# Fitting a nanobody to a Letm1 RBD domain-containing protein

The surface this nanobody covers is mostly helical, with nonpolar side chains lying among charged and polar ones. It belongs to our target, a Letm1 RBD domain-containing protein from the fungal family Chaetomiaceae.

Target sequence: MAALLGLRVRSWTPGFMVRPRVRRRLEFLKVDDALLVAAGGASVLEEEELRLACTDRGVDVLGRGEGELRQVLERWLRLTDAQRLGEERREEAVRRLLLLKDTEWQG

Starting nanobody: QVQLVESGGGLVQAGGSLRLSCAASESLSSDTILGWFRQAPGPEREFVATINWGVDITYYRNSVKGRFTISRDNAKNTVYLQMNNMKPEDTAVYYCAARDIATVTNGEGYAYWGQGTQVTVSS

Predicted structure:
Amino acid sequence: MAALLGLRVRSWTPGFMVRPRVRRRLEFLKVDDALLVAAGGASVLEEEELRLACTDRGVDVLGRGEGELRQVLERWLRLTDAQRLGEERREEAVRRLLLLKDTEWQG
Amino acid sequence: QVQLVESGGGLVQAGGSLRLSCAASESLSSDTILGWFRQAPGPEREFVATINWGVDITYYRNSVKGRFTISRDNAKNTVYLQMNNMKPEDTAVYYCAARDIATVTNGEGYAYWGQGTQVTVSS
């Protein structure tokens, strides 16, 4: 995902060796996901907000409709649910989803 | 332990405005999420707006978008809810709540709640 977001993270890099830009992105998503969950999930977002939220998470939004993107964002929130995973495993899940270039999880 | 105190509630005519304040007793960390919730007559407390203490990321309930604005003043440890173009359905007790995202636990909601301030919108 670092390459997809203009950052590069090698698979052999220990966690403490993650580049600062990737770290800042991870911290942003931690806060943003928590706020979305607190607000009730993807349903609170209008289309423009939804597209930005999906882009922030590495989703290719070109040519995809609002309903599809809302489902993709809900899937992200489910796959990275801190209450289910705990924070360490949540961060690992986010890194995996961000590092994947294909759209398997995106539906 | 953080205490939250709401103020600014009262009676307003439809179309009018009110500004609610939520003062925190201590400085809050950048990982703190604050929100406004409301409870009309009935069992459910509903989400209104939320803000992260450290950055200006905000979300709103759809029915208040464009009418309500959440903001913060870090120097005063205070969060505000500016409520414009108010409607009778906005009538409720409004609560301020806070949680620290670093202490997320299964099934837990907000950790700290204020005692609430009544807002009544007359037609």
């Amino acid at each position: 995902m670092a390459a997809l977001l203009g950052l590069r993270v090698r698979s052999w890099t220990p966690g403490f060796m993650v580049r600062p830009r990737v770290r800042r992105r991870l911290e942003f998503l931690k806060v943003d996901d928590a706020l979305l969950v607190a607000a009730g999930g993807a349903s609170v977002l209008e289309e423009e907000e939804l597209r930005l939220a999906c882009t922030d998470r590495g989703v290719d939004v070109l040519g995809r409709g609002e309903g599809e993107l809302r489902q993709v964002l809900e899937r992200w929130l489910r796959l990275t649910d801190a209450q289910r995973l705990g924070e360490e495993r949540r961060e690992e899940a986010v890194r995996r989803l961000l590092l994947l270039k294909d759209t398997e999880w995106q539906g | 332990q953080v205490q939250l105190v709401e103020s600014g509630g009262g009676l307003v005519q439809a179309g009018g405005s009110l500004r609610l304040s939520c003062a925190a007793s201590e400085s809050l960390s950048s990982d703190t999420i604050l929100g406004w919730f409301r409870q009309a007559p009935g069992p459910e407390r509903e989400f209104v707006a939320t803000i992260n203490w450290g950055v200006d990321i905000t979300y709103y309930r759809n029915s208040v978008k464009g009418r309500f604005t959440i903001s913060r003043d870090n120097a005063k440890n205070t969060v505000y809810l500016q409520m414009n173009n108010m409607k009778p359905e906005d009538t409720a007790v409004y609560y301020c709540a806070a949680r620290d995202i670093a202490t997320v636990t299964n099934g837990e909601g907000y950790a700290y709640w204020g005692q609430g301030t009544q807002v009544t919108v007359s037609s």

All structures and binding effects here come from computation, with none measured. Numbering is sequential along each chain and follows no antibody scheme.

At the start, the binder's CDR2 loop lies against target Phe28, Val31, Asp32, Leu35 and Leu36, while CDR1 meets Ala34 and Leu35. CDR3 reaches from that helical stretch to another at target Ala82 and Gln83. Each step mutates the running best, initially this design, and is judged against it.

## 1. Ile57Tyr/Val104Thr

As I read the prediction, Ile57Tyr/Val104Thr is a large loss for binding. Beforehand, CDR2's Ile57 rests against target Phe28, Val31 and Leu35, and CDR3's Val104 against target Ala82 and Gln83. The variant cannot be placed reliably, so its contacts are unknown. Either tyrosine's bulk or threonine's polarity could be responsible. We keep the starting design.

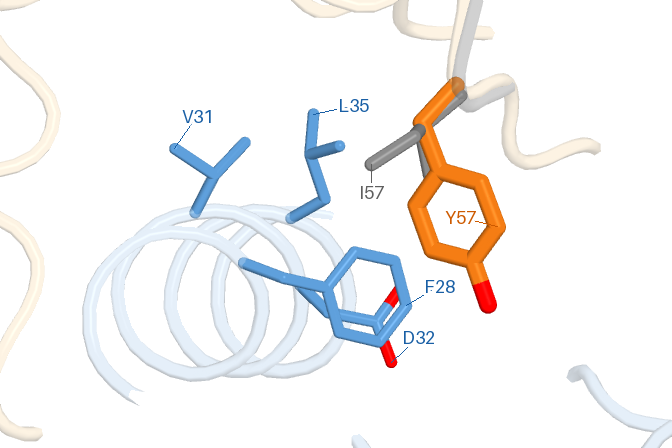
Binder Ile57Tyr laid onto the earlier pose, with the old side chain gray, the new one orange, and target Phe28, Val31, Asp32 and Leu35 blue. In every panel, a dashed line is a polar contact in that particular model; a bond that most other predictions lack is treated as absent in the text.

## 2. Ile57Tyr/Val104Ile

Ile57Tyr/Val104Ile appears severely detrimental to predicted binding. Again no trustworthy pose emerges, although binder position 104 stays nonpolar this time. Suspicion falls on the shared Tyr57, whose rigid ring may not fit where isoleucine meets the helix, but neither step isolates it. The starting design stands.

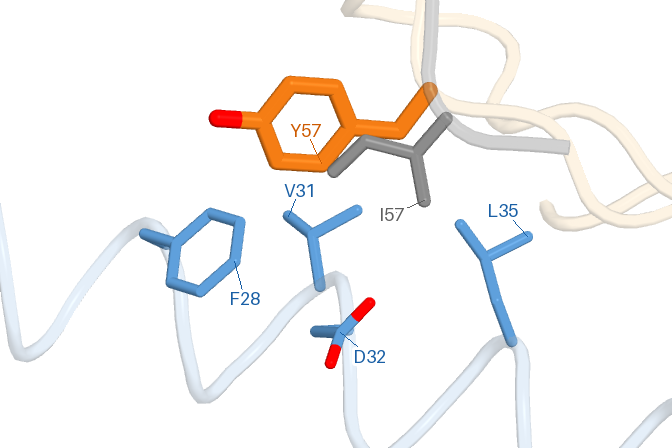
Binder Ile57Tyr beside target Phe28, Val31, Asp32 and Leu35.

## 3. Ile57Arg/Ala102Phe

The computed effect of Ile57Arg/Ala102Phe on binding is strongly favorable. Binder Arg57 keeps contact with target Phe28 and trades Val31 and Leu35 for a salt bridge to Asp32. In CDR3, Ala102 has no lasting partner, whereas Phe102 lies against target Lys30, Ala82, Gly86 and Glu87. Binder Thr103 also gains a backbone hydrogen bond to target Gln83.

Charge pairing and newly buried ring surface are both plausible causes, and we cannot divide the credit. This becomes the running best.

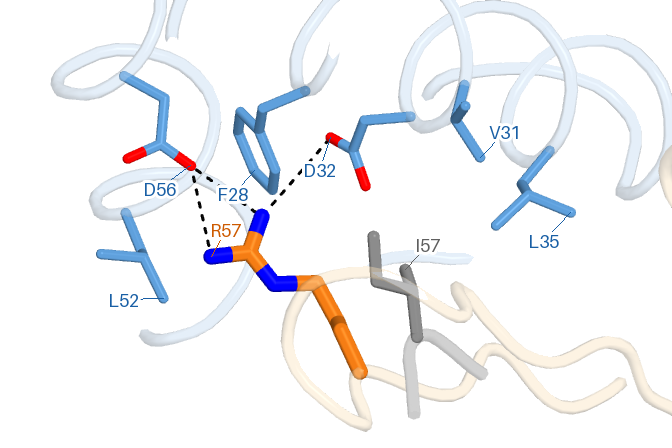
Binder Ile57Arg among target residues including Phe28, Val31, Asp32 and Leu35.

## 4. Arg99Lys

With Arg99Lys, the binder is predicted to grip the target better. In CDR3, Arg99 leans on target Gln83, while the smaller, equally charged Lys99 only grazes it. The contacts do not explain the gain, but as a lone mutation it earns the credit and is carried forward.

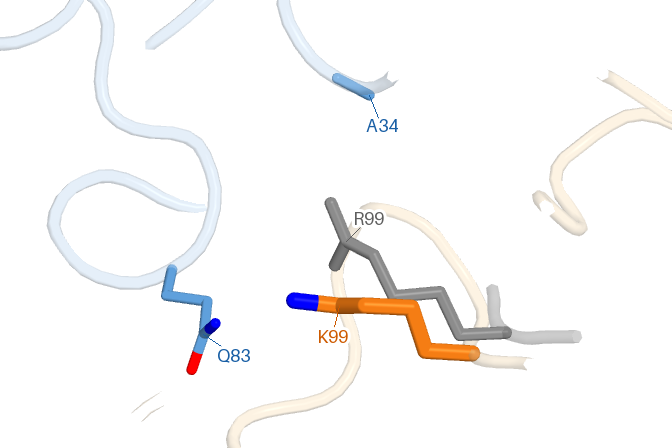
Binder Arg99Lys near target Ala34 and Gln83.

## 5. Arg57Leu/Tyr59Met

For Arg57Leu/Tyr59Met, the model gives greatly impaired binding. In CDR2, Leu57 touches target Phe28 and Val31 but lacks arginine's Leu35 contact and Asp32 salt bridge. Binder Tyr59 hydrogen-bonds to target Asp32 and covers Leu35, Leu36 and Leu45; Met59 retains only Leu35 and Leu36. Binder Thr50 and Asn52 also leave target Leu35, and binder Phe102 leaves target Arg90.

Depriving the target's Asp32 carboxylate of its polar partners is a likely cost. The pair is dropped.

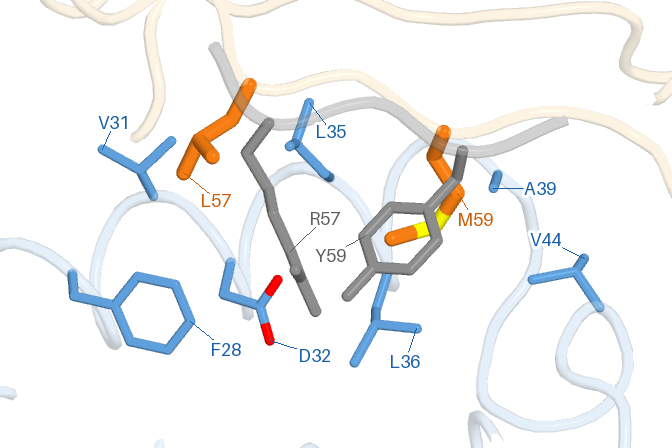
Binder Arg57Leu/Tyr59Met facing target Phe28, Val31, Asp32, Leu35 and Leu36.

## 6. Val104Ile/Thr105Ile

Val104Ile/Thr105Ile makes essentially no difference to modelled complex formation. Both original CDR3 residues only brush target Gln83. Binder Ile104 now sits against it, while Ile105 finds no consistent partner. Extra hydrocarbon seems to offer little beside this polar residue, and neither mutation is kept.

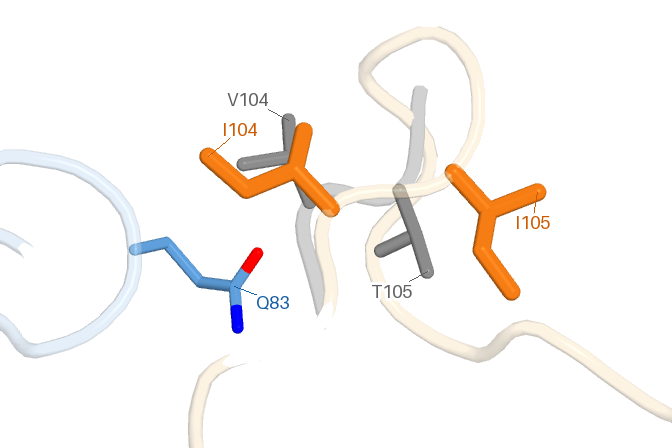
Binder Val104Ile/Thr105Ile beside target Gln83.

## 7. Tyr59Val

On my reading of the model, Tyr59Val is a loss for binding. The short CDR2 valine touches target Leu35 and Ala39, giving up Leu36, Leu45 and the Asp32 hydrogen bond. Binder Thr50, Asn52 and Arg57 come off target Leu35. New contacts from binder Thr50, Arg57 and Asn62, to target Ala38, Val31 and Glu46 respectively, evidently fall short of compensating.

This single mutation shows that Tyr59 matters, probably through both reach and hydroxyl. Tyrosine stays.

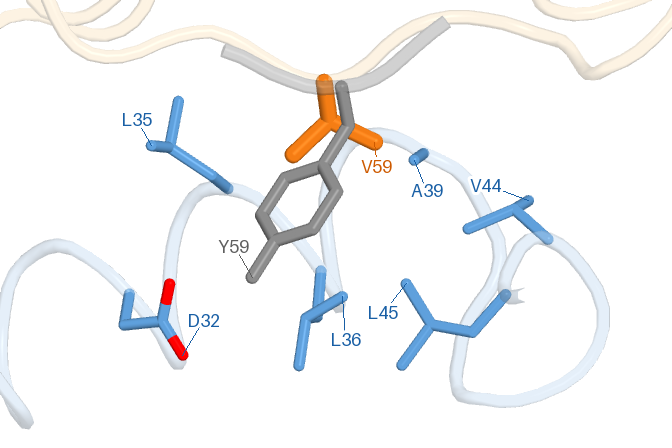
Binder Tyr59Val with target Asp32, Leu35, Leu36, Ala39, Val44 and Leu45.

## 8. Asn52His/Tyr110Phe

Asn52His/Tyr110Phe appears beneficial to predicted binding. Both positions keep their partners: CDR2's residue 52 meets target Val31 and Leu35, and CDR3's residue 110 meets target Ala38. Elsewhere, binder Asp31 no longer sits near the like-charged target Glu27, and binder Ile101 releases target Lys30 and Val31.

Histidine's ring may cover nonpolar surface better, phenylalanine may suit alanine better, or reduced repulsion may help. Both mutations enter the running best.

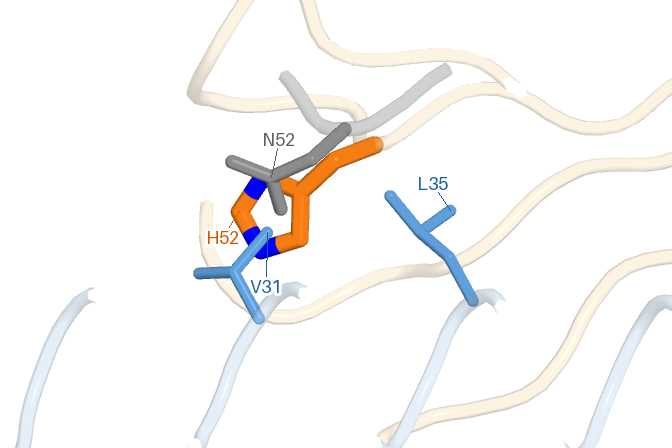
Binder Asn52His beside target Val31 and Leu35.

## 9. Thr103Asp/Val104Thr

The computed effect of Thr103Asp/Val104Thr on binding is about nil. In CDR3, Asp103 replaces a glancing contact with a backbone hydrogen bond to target Gln83, and Thr104 rests on Gln83 as valine does. Framework Phe47 gains target Ala38.

The running best is unchanged. Binder position 104 has now tolerated threonine and isoleucine, which further implicates Tyr57 in steps 1 and 2, although the backgrounds differ.

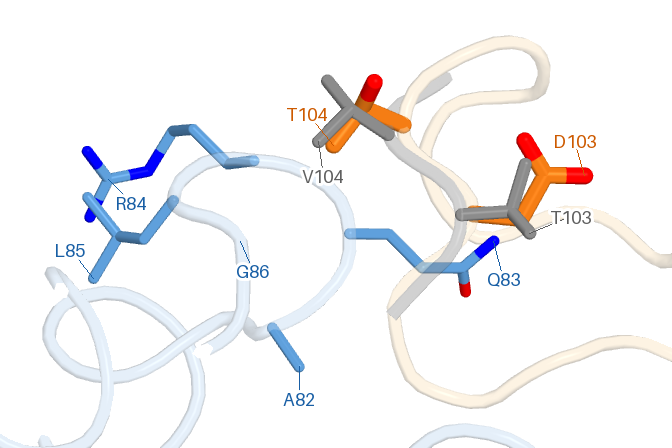
Binder Thr103Asp/Val104Thr along target Ala82 through Gly86.

## 10. Ile101Met

With Ile101Met, the binder is expected to grip about as well as before. The longer CDR3 side chain keeps target Ala34 and reaches Lys30, while binder Lys99 and Val104 pick up target Ala38 and Arg84, respectively. However, binder Asp31 loses its salt bridge to target Lys30, so the changes may cancel. Isoleucine stays.

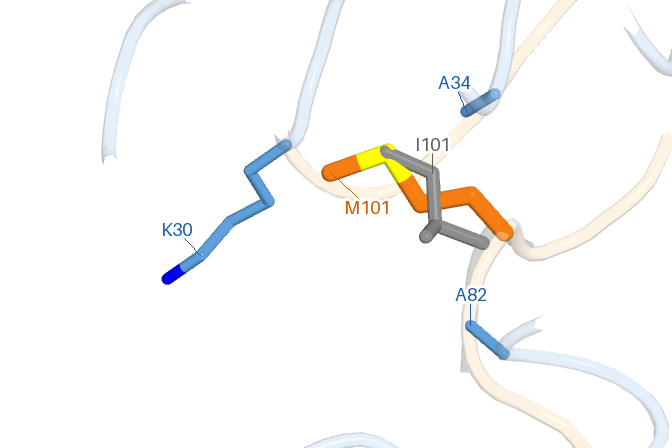
Binder Ile101Met near target Lys30, Ala34 and Ala82.

## 11. Ile33Arg/Tyr59His

For Ile33Arg/Tyr59His, the model returns severely impaired binding. Lacking a dependable pose, we reason from the old contacts. CDR1's Ile33 lies on target Ala34 and Leu35, a poor setting for arginine's charge. In CDR2, histidine may be too short to span target Asp32, Leu36 and Leu45 as tyrosine does. Either could be at fault, and both are discarded.

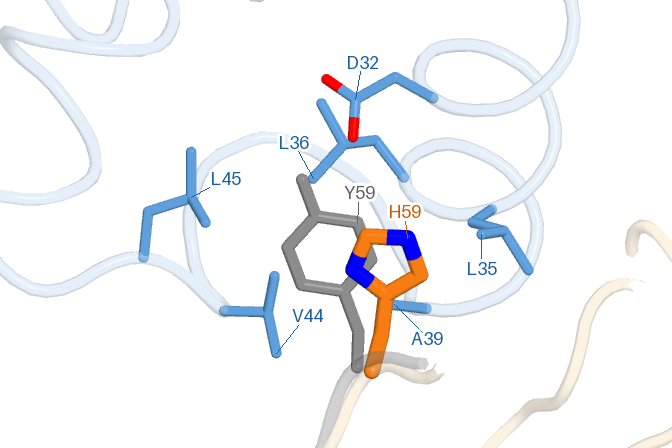
Binder Tyr59His laid onto the earlier pose, near target Asp32, Leu35, Leu36 and Leu45.

## 12. Phe102Ser/Thr103Tyr

The predicted consequence of Phe102Ser/Thr103Tyr for complex formation is a loss. CDR3's Phe102 contacts target Lys30, Ala82 and Glu87, whereas serine scarcely reaches Lys30. Binder Tyr103 loses threonine's faint contact with target Gln83, so a ring next door seems no substitute. Binder Phe47, Asn62 and Ile101 gain contacts without rescuing the design, and the running best holds.

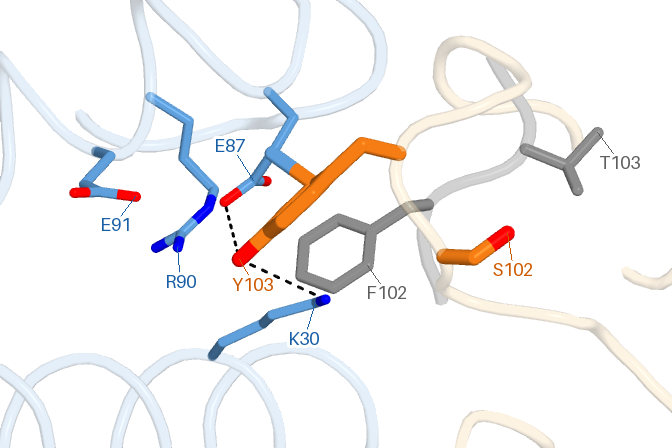
Binder Phe102Ser/Thr103Tyr with target Lys30, Glu87, Arg90 and Glu91, the old binder laid onto the new pose.

## 13. Asp31Tyr/Ile33Val

As I see the prediction, Asp31Tyr/Ile33Val is a loss for binding. In CDR1, Tyr31 exchanges aspartate's salt bridge with target Lys30 for packing and a hydrogen bond at target Arg24. Binder Val33 only skims target Val31 and Leu35, where isoleucine sits against Ala34 and Leu35. The whole pose changes, making blame hard to assign. Neither mutation is retained.

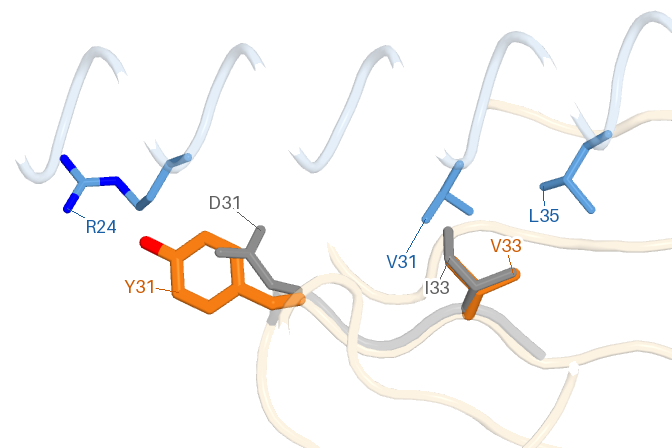
Binder Asp31Tyr/Ile33Val with target Arg24, Val31 and Leu35, the old binder laid onto the new pose.

## 14. Lys99Ser/Thr103Gln

Lys99Ser/Thr103Gln appears inconsequential for predicted binding. In the running best, CDR3's Lys99 hydrogen-bonds to target Gln83; Ser99 makes no lasting contact, and Gln103 remains as peripheral as threonine. Binder Phe47 gains target Ala38, and binder Ile101 regains target Lys30 and Val31. The hydrogen bond may be dispensable, or this packing may offset it. We keep the running best.

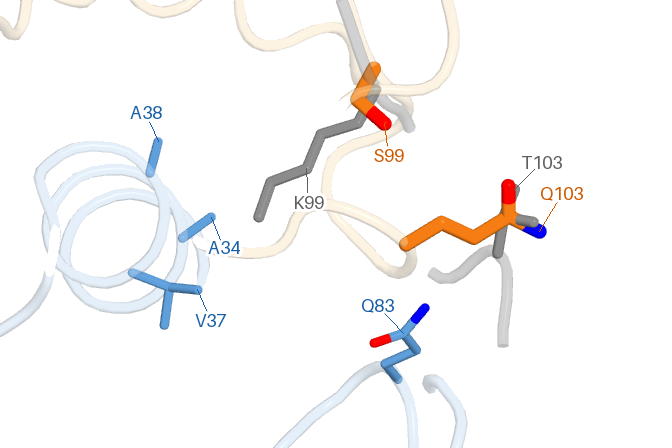
Binder Lys99Ser/Thr103Gln with target Ala34, Val37, Ala38 and Gln83.

## 15. Thr105Asp

The modelled effect of Thr105Asp on binding is negligible. A backbone-to-backbone hydrogen bond between this CDR3 residue and target Gln83 fades to a light touch, while binder Phe47 and Thr50 gain target Ala38. That bond seems replaceable and the negative charge tolerable. Threonine stays.

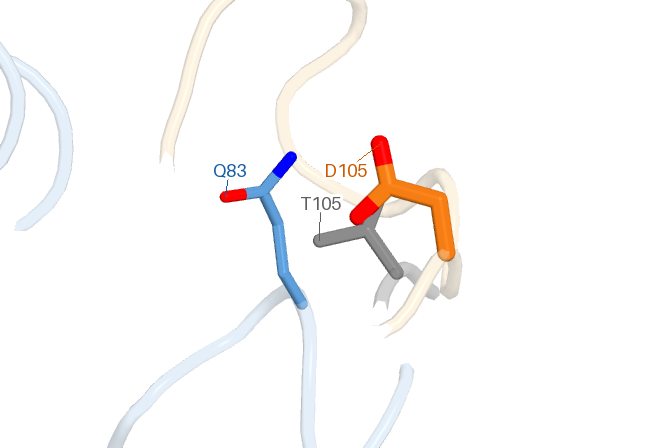
Binder Thr105Asp beside target Gln83.

## 16. Asp100Phe/Phe102Tyr

With Asp100Phe/Phe102Tyr, the predicted grip is about the same. CDR3 position 100 hardly meets target Gln83 with either side chain. Binder Tyr102 keeps target Lys30, Ala82 and Glu87, adds Gly86 and Arg90, and hydrogen-bonds to Glu91. More contacts need not mean better binding, perhaps because these polar groups give up bonds to water in exchange. The pair is not adopted.

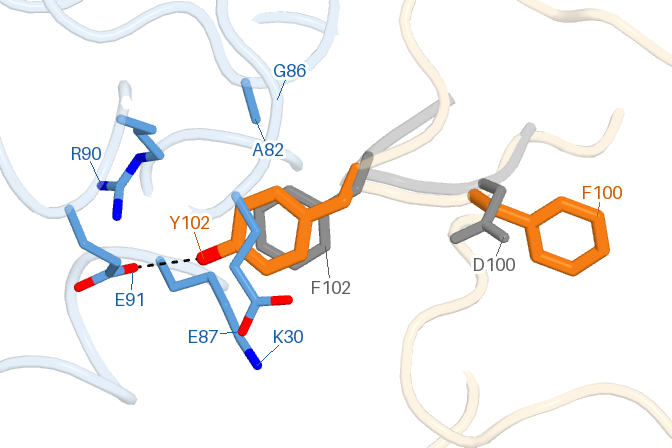
Binder Asp100Phe/Phe102Tyr with target Lys30, Ala82, Gly86, Glu87, Arg90 and Glu91.

## 17. Arg57Glu/Tyr59Asp

For Arg57Glu/Tyr59Asp, the model shows drastically impaired binding. No credible pose results. In the running best, Arg57 lies along target Phe28, Val31 and Leu35, and binder Tyr59 bonds to target Asp32. Acidic replacements in CDR2 would probably repel Asp32 and cover its nonpolar neighbors poorly. Both are rejected.

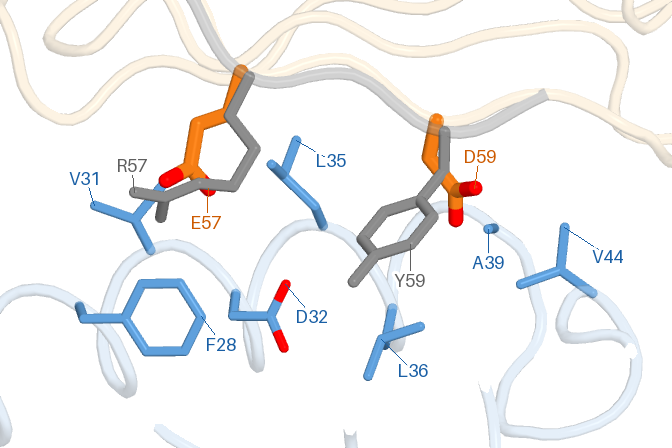
Binder Arg57Glu/Tyr59Asp laid onto the earlier pose, near target Phe28, Val31, Asp32, Leu35 and Leu36.

## 18. Tyr59Asp/Asp100Trp

Tyr59Asp/Asp100Trp brings a large loss in computed complex formation. The variant's placement is again uncertain. CDR3's Asp100 only grazes target Gln83, and its position accepts a ring in step 16. The likelier cause is CDR2's Asp59, which removes the ring covering target Leu35, Leu36 and Leu45 and would put negative charge near Asp32. Tryptophan's bulk may also contribute. The running best stands.

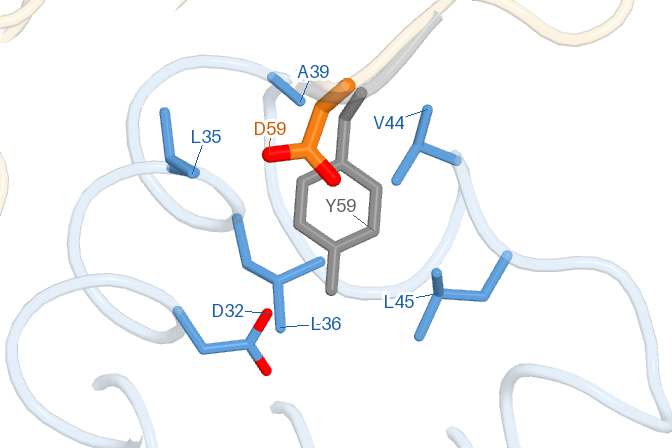
Binder Tyr59Asp laid onto the earlier pose, near target Asp32, Leu35, Leu36 and Leu45.

## What this target wants from a binder

The overall best design carries Asn52His/Ile57Arg/Arg99Lys/Ala102Phe/Tyr110Phe, from steps 3, 4 and 8. It is predicted to bind far better than the start, with a confidently modelled interface.

Final nanobody: QVQLVESGGGLVQAGGSLRLSCAASESLSSDTILGWFRQAPGPEREFVATIHWGVDRTYYRNSVKGRFTISRDNAKNTVYLQMNNMKPEDTAVYYCAAKDIFTVTNGEGFAYWGQGTQVTVSS

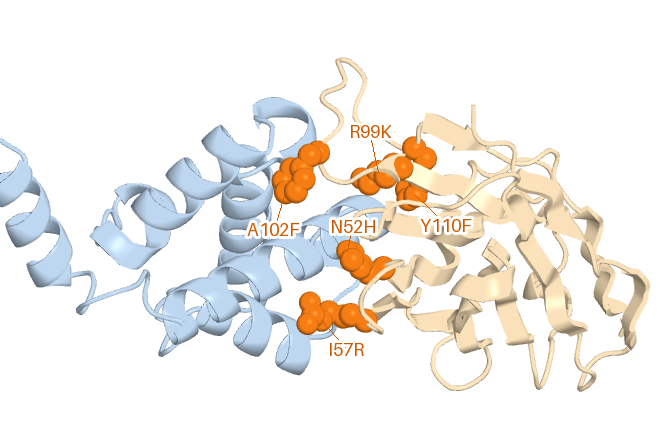
The final complex, with the target pale blue, the binder pale orange and side chains that differ from the start as orange spheres.

The predictions favor covering the nonpolar surface around target Leu35 while giving target Asp32 a polar partner. Binder Tyr59 does both, and every variant replacing it fares worse. Binder position 57 favors arginine, which offers flexible packing and a complementary charge, although its salt bridge is absent from the final model. Binder Ile33, Thr50 and His52 complete this patch, with Phe47 and Phe110 over target Ala39 and Ala38. Binder Asp31 and Lys65 form salt bridges with target Lys30 and Glu49.

In CDR3, the predictions favor an aromatic ring at 102, against target Lys30, Ala82 and Glu87, and lysine over arginine at 99. Binder positions 100 and 103 to 105, near target Gln83, tolerate several substitutions without clear gain.

The predictions argue against acidic residues at binder 57 and 59, tyrosine or leucine at 57, a charged or smaller residue at 33, and a small one at 102. These warnings come from paired mutations, so they are less certain than the case for keeping Tyr59.